The target is a Dabb family protein from an Actinomycetes bacterium: MIRHCVTLTFSPDATTEQLAAVEAGLATLPGAIDTIRAYSYGLDLGLAEGNASFVVVGDFASVADYQNYRDHPAHQEIVTTTIRPILVGRSAVQYEY

The starting design is a 63-residue minibinder: MFFKSDEEYRAFLRRFAEPIRRANKARNYRDQLRILMRAGAREGIPERDRRAMAREYLMLRGI

Computed backbone of the complex, before any changes:
């Protein structure tokens, strides 16, 4: 199994509507991309200084299945329309378990 | 972010569709970046701008 973990830092000017659009968009991806074995995401709770704003976690059967998700048009559309406009920073890791 | 609008970013994706396909097949980030940098150079894009364009694409794809 491959686990893809990404944290996102959003602009402080991001609105509640923009954050809702991110979540609504990501909610569509498990149904649109059949290589996703598990998918979760959410806003940071604000429990520590220096935290990112948001997290996405996806599980895939292989590196090839992760790459299918990475390059999938449905993924690219959600990222482009909902995340790109408010994105300040990204950090990620993919690991095998 | 280098691109100022969704339309500007989508125009980039259309203009660079072929080198993007090649970059997506490369094994690692350095080769992916090199492919996109060479494509921008062929289009006469200054080094600073083509690097920013490529880095934004690779960052967004990796979400």
């Amino acid at each position: 199994m491959i686990r893809h973990c990404v944290t996102l830092t959003f602009s402080p000017d991001a609105t509640t509507e923009q954050l809702a659009a991110v979540e609504a968009g990501l909610a569509t991806l498990p149904g649109a991309i059949d290589t996703i074995r598990a998918y979760s995401y959410g806003l940071d709770l604000g429990l520590a200084e220096g935290n990112a704003s948001f997290v996405v976690v996806g599980d895939f059967a292989s590196v090839a299945d992760y790459q299918n998700y990475r390059d999938h048009p449905a993924h690219q559309e959600i990222v482009t329309t909902t995340i790109r406009p408010i994105l300040v920073g990204r950090s990620a890791v993919q690991y095998e378990y | 972010m280098f691109f100022k609008s969704d339309e500007e970013y989508r125009a980039f994706l259309r203009r660079f569709a072929e080198p993007i396909r090649r970059a997506n097949k490369a094994r690692n980030y350095r080769d992916q970046l090199r492919i996109l940098m060479r494509a921008g150079a062929r289009e006469g894009i200054p080094e600073r701008d083509r690097r920013a364009m490529a880095r934004e694409y690779l960052m967004l794809r990796g979400i």

The site combines helical target residues, including Y69, R70, D71, E77, V79, T80, I83 and R84, with strand residues H4, V6, L8 and R90 and loop residue L87. The binder's first helix meets the target's helical surface, while the end of its third helix and its last residue reach toward the strands.

All structures and effects here come from a structural model, so they are plausible predictions that no measurement has verified. Each candidate is compared with the working design, the best so far, which is initially the starting design.

## Candidate 1: D6Y + I63Y

What is the verdict on D6Y + I63Y? It is predicted to be strongly detrimental. In the working design, binder D6 forms a salt bridge with target R84, and binder I63 nestles against target L8, V79 and I83. The candidate cannot be placed reliably. Tyrosine may be too bulky for that hydrophobic patch, but either replacement could be responsible.

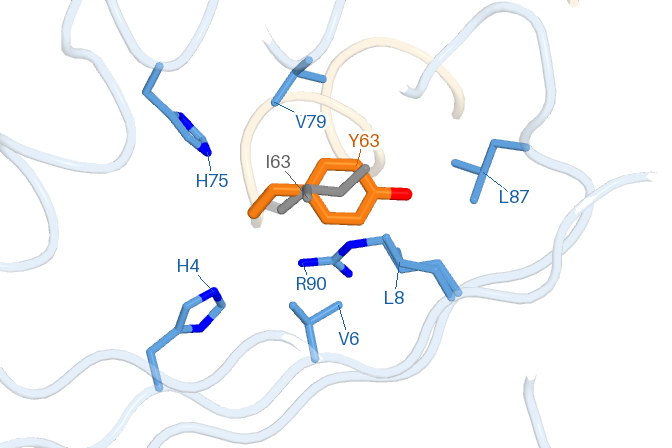
I63Y is shown with the old side chain in gray, the new one in orange, and target residues including L8 and V79 in blue. Throughout, dashed lines are the polar contacts of just the one model drawn; the text counts only contacts that most of the models share.

## Candidate 2: M1S + N24M

How does binding shift, if at all, with M1S + N24M? Predicted binding hardly shifts. Binder M1 only grazes the target, and serine makes no lasting contact. In the first helix, M24 rests on target R70 but lacks asparagine's backbone hydrogen bond there and its contact with D71. A salt bridge forms between binder R61 and target D71 as another breaks between binder E56 and target R84, so the changes may cancel.

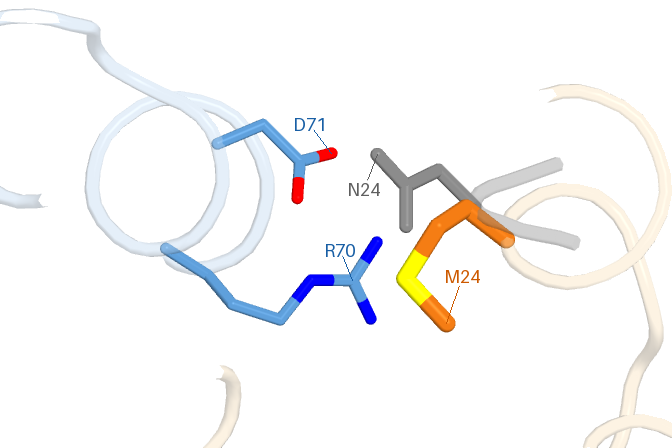
N24M is shown beside target R70 and D71.

## Candidate 3: M59K

How would M59K change the interaction with the target? It is expected to change little. In the third helix, lysine gives up methionine's contact with target L87 but keeps the packing and backbone hydrogen bond with R90, which may matter more. Binder I63 gains a backbone hydrogen bond to target H75, while binder E56 loses its salt bridge.

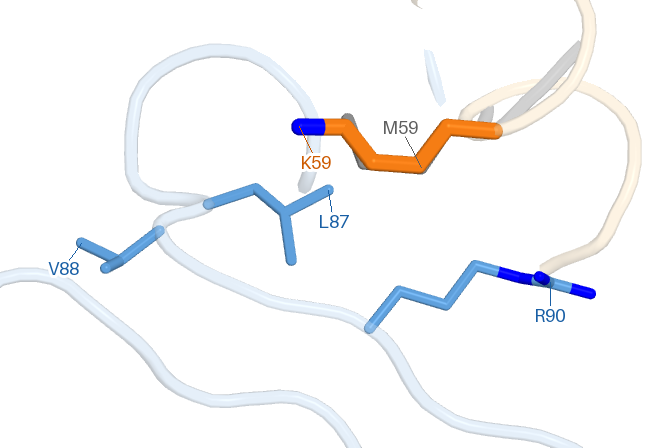
M59K is shown with target L87, V88 and R90.

## Candidate 4: R10A + I63L

What is the verdict on R10A + I63L? The prediction is strongly unfavorable, with no dependable bound arrangement. Alanine cannot maintain the salt bridge from binder R10 to target E77. Leucine stays hydrophobic but branches differently from isoleucine, which may spoil the fit at the binder's end. The two effects cannot be separated here.

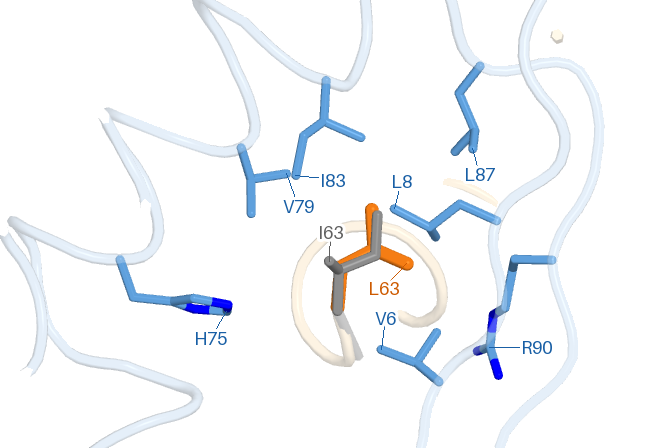
I63L is shown among target L8, V79 and I83.

## Candidate 5: R61N

Does binding shift with R61N? Computed binding stays about level. Binder R61, in the third helix, lies against target R70, bringing positive charges together. Neutral asparagine keeps that contact and hydrogen-bonds to target D71. The chemistry looks more suitable, yet brings no clear gain, so the starting design remains the working design.

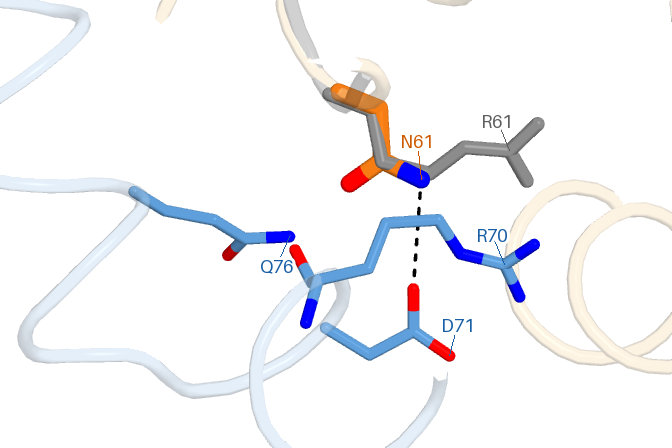
R61N is shown near target R70, D71 and Q76.

## Candidate 6: R61E + I63Y

How would R61E + I63Y change the interaction? It is predicted to weaken it greatly, leaving the binder's placement uncertain. Glutamate could in principle attract target R70 where arginine repels it. However, I63Y again alters the side chain facing target L8, V79 and I83, and its recurrence makes it the likelier cause.

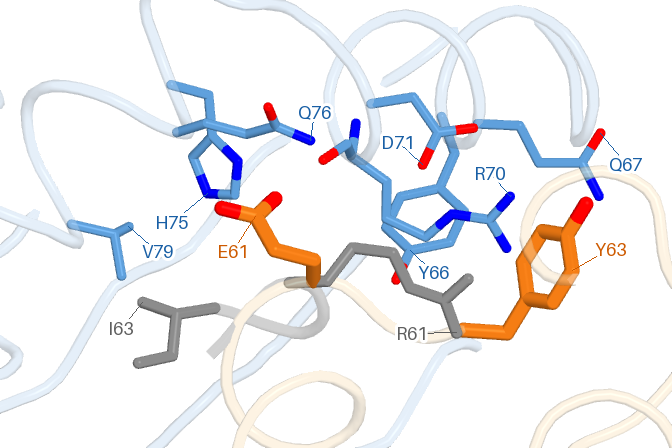
R61E + I63Y is laid onto the working design's pose, near target R70, D71, H75 and V79.

## Candidate 7: L60Y

What is the verdict on L60Y? It is predicted to be neutral. Binder L60, in the third helix, sits against target V79 and R84. Tyrosine keeps both contacts and reaches L87, although binder E56 loses its salt bridge to R84. There seems to be room for a ring, but no net reward.

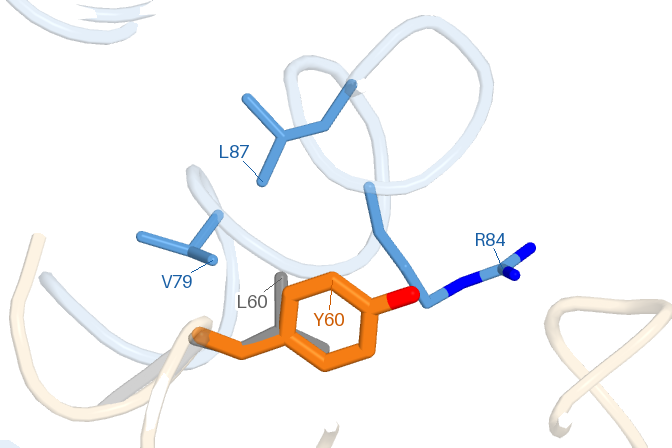
L60Y is shown with target V79, R84 and L87.

## Candidate 8: M1W

Which way, if any, does binding shift with M1W? Predicted binding shifts downward. At the binder's first position, methionine only brushes target R84 and L87, whereas tryptophan presses against both and hydrogen-bonds to the R84 backbone. Meanwhile, binder Y9 loses contact with R84, so the new ring may disturb a more useful interaction.

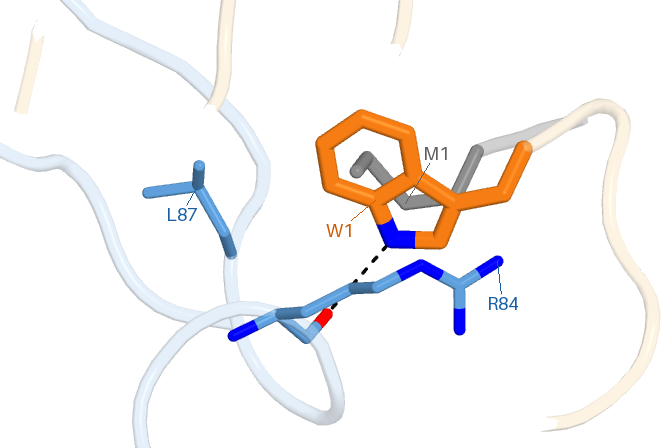
M1W is shown beside target R84 and L87.

## Candidate 9: M1Y + L60Y

How would M1Y + L60Y affect the interaction? It is expected to weaken it. Binder Y1 contacts target V88 and hydrogen-bonds to its backbone. Binder Y60 touches target R84 and L87 but leaves V79, and binder E56 loses its salt bridge. Since L60Y alone is neutral, the cost probably comes from M1Y or the combination.

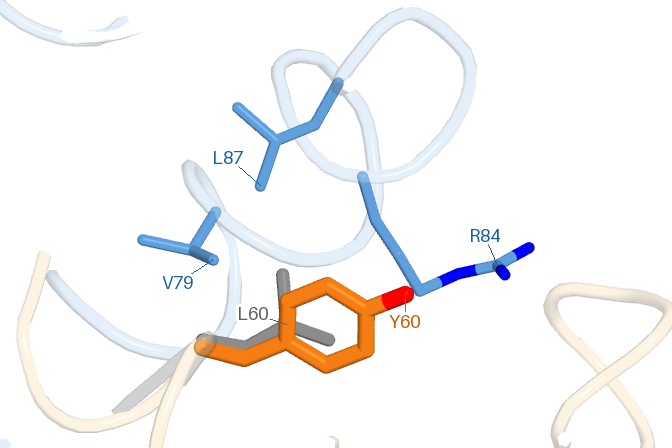
L60Y is shown near target V79, R84 and L87.

## Candidate 10: M1W + I63Y

What is the verdict on M1W + I63Y? It is modelled as severely detrimental. Both ends of the binder now carry large rings, and no trustworthy complex emerges. M1W alone costs less, which suggests that replacing isoleucine beside target L8, V79 and I83 adds to the damage.

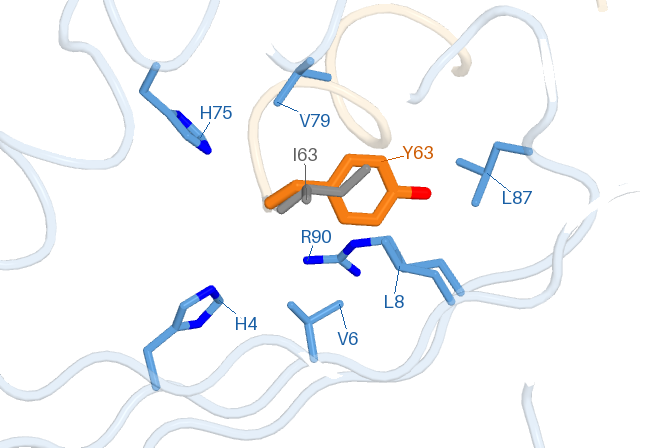
I63Y is shown among target H4, V6, L8 and V79.

## Candidate 11: G62W

How does binding shift, if at all, with G62W? It moves downward in the prediction. At the end of the third helix, tryptophan keeps glycine's backbone hydrogen bond to target R90 and adds packing against Y66 and R70. Binder M59 and R61 also gain contacts. However, binder N24 loses its hold on target R70 and D71, and binder I63 loses its backbone hydrogen bond to target Y69. The added bulk apparently displaces more valuable interactions.

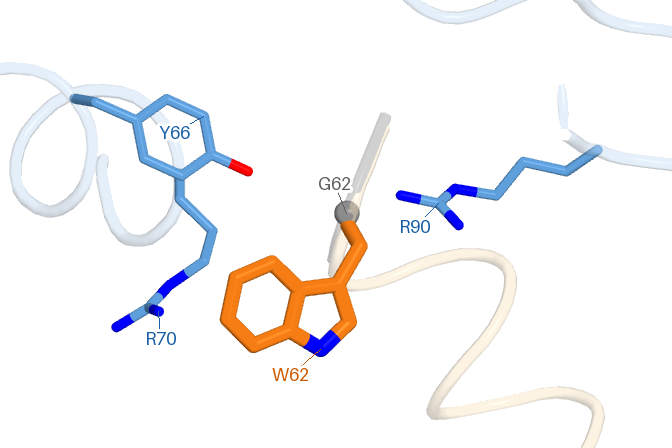
G62W is shown with target Y66, R70 and R90.

## Candidate 12: I63F

How would I63F change the interaction? It is predicted to weaken it sharply. This replacement alone leaves the binder without a reliable placement. Phenylalanine is hydrophobic and lacks tyrosine's hydroxyl, so size or shape probably explains why the patch around target L8, V79 and I83 favors isoleucine.

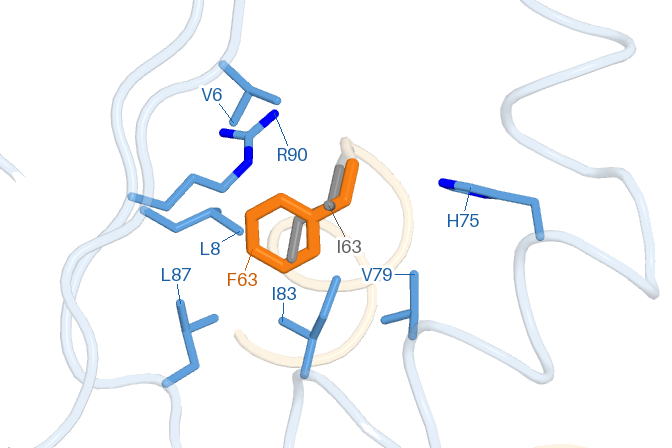
I63F is shown among target V6, L8, V79 and I83.

## Candidate 13: Y9R

What is the verdict on Y9R? It is computed to be highly detrimental, and the bound arrangement becomes uncertain. Binder Y9, in the first helix, lies against target T80 and R84. Arginine removes the ring and would bring positive charge near R84, plausibly trading packing for repulsion.

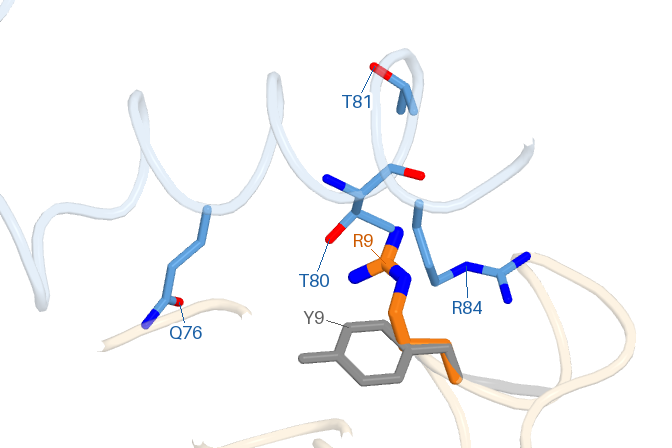
Y9R is laid onto the working design's pose, near target Q76, T80, T81 and R84.

## Candidate 14: D6E + R10N

Does binding shift with D6E + R10N? Predicted binding stays about the same. Binder E6 still rests on target T80 but lacks aspartate's salt bridge to R84. Binder N10 loses arginine's bridge to target E77 and only skims T80. Neither of these first-helix salt bridges appears essential.

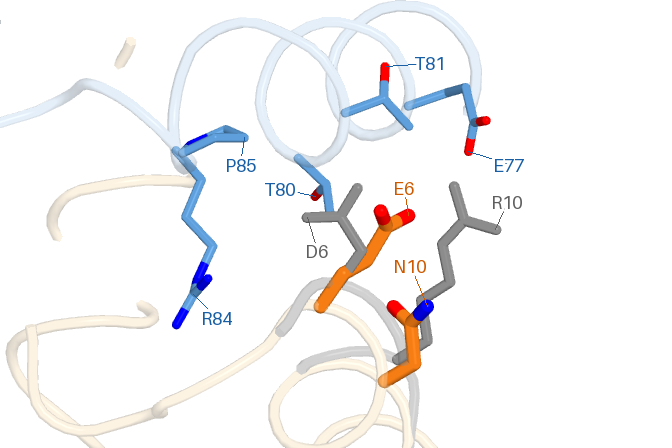
D6E + R10N is shown with target E77, T80 and R84.

## Candidate 15: D6T

How would D6T change the interaction? It is predicted to strengthen it. Binder D6 packs against target T80 and pairs with R84, whereas the small, neutral threonine only lightly touches T80, R84 and P85. These contacts do not explain the gain. D6T is carried into the working design.

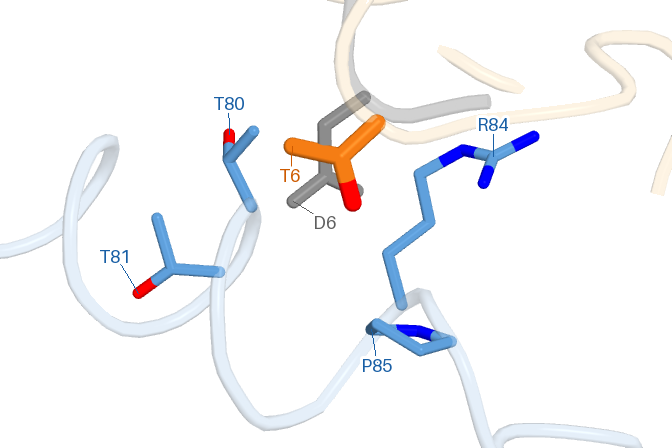
D6T is shown beside target T80, T81, R84 and P85.

## Candidate 16: Q32R + R61N

What is the verdict on Q32R + R61N? It is predicted to be beneficial. Binder N61 removes a positive charge beside target R70, keeps the packing, and hydrogen-bonds to D71 and to R70's side chain and backbone. Yet in the second helix, R32 places a new positive charge near R70, which glutamine scarcely reaches, and binder I63 loses a contact with target R90.

The hydrogen bonds may help, but R61N alone is neutral in the starting design and Q32R is untested alone, so neither earns separate credit. Both join D6T in the working design.

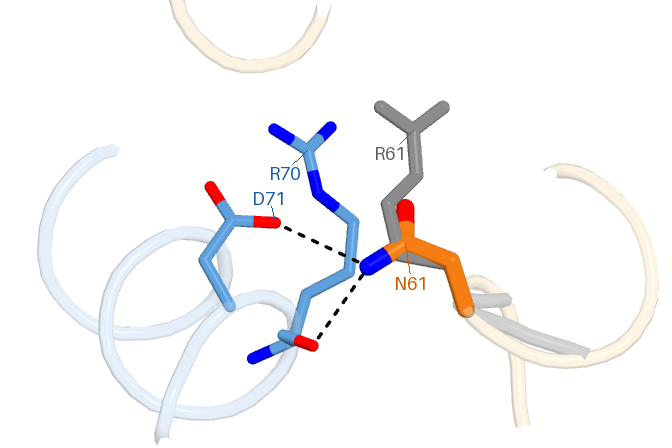
R61N is shown with target R70 and D71.

## Candidate 17: R10K + R32Y

How does binding shift, if at all, with R10K + R32Y? Predicted binding falls steeply, and no credible complex results. Lysine keeps the charge that binder R10 offers target E77, while tyrosine removes the like charge near target R70, so the old contacts do not explain the loss. The earlier tolerance of R10N casts some suspicion on R32Y, but neither replacement is isolated, and neither is kept.

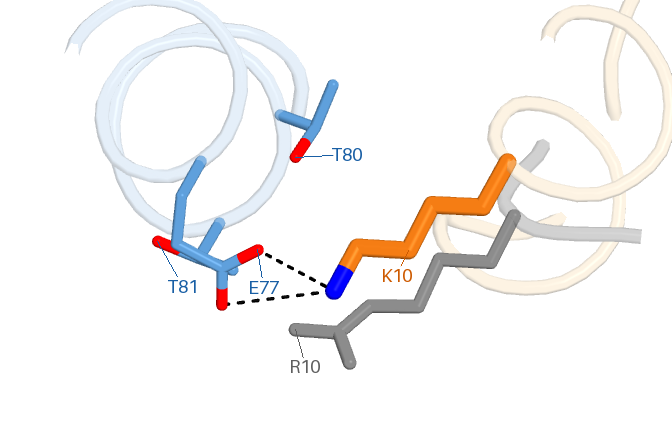
R10K is shown near target E77, T80 and T81.

## What this target wants

The best design carries D6T + Q32R + R61N and is predicted to be far better than the start, with a confidently modelled interface: MFFKSTEEYRAFLRRFAEPIRRANKARNYRDRLRILMRAGAREGIPERDRRAMAREYLMLNGI

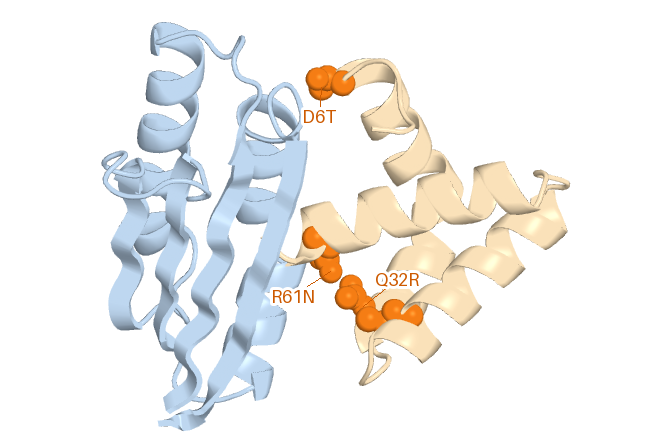
The whole final complex shows the target in pale blue, the binder in pale orange, and the side chains changed by D6T + Q32R + R61N as orange spheres.

The predictions favor an interface built around binder I63 and Y9. Isoleucine fits against target L8, V79 and I83 while its backbone hydrogen-bonds to H4 and Y69, and tyrosine covers target T80 and R84. They also favor keeping glycine at binder position 62, whose backbone joins that of position 59 in holding target R90. Binder position 60 accepts leucine or tyrosine, and position 59 accepts methionine or lysine.

Around this core, the predictions favor threonine at binder position 6, and asparagine at 61, facing target R70 and D71, together with arginine at 32. They disfavor aromatic rings at binder positions 1 and 63, tryptophan at 62 and arginine at 9, as well as R10A + I63L and R10K + R32Y. Extra contacts alone are a poor guide, since a bulky side chain can add some while disturbing others.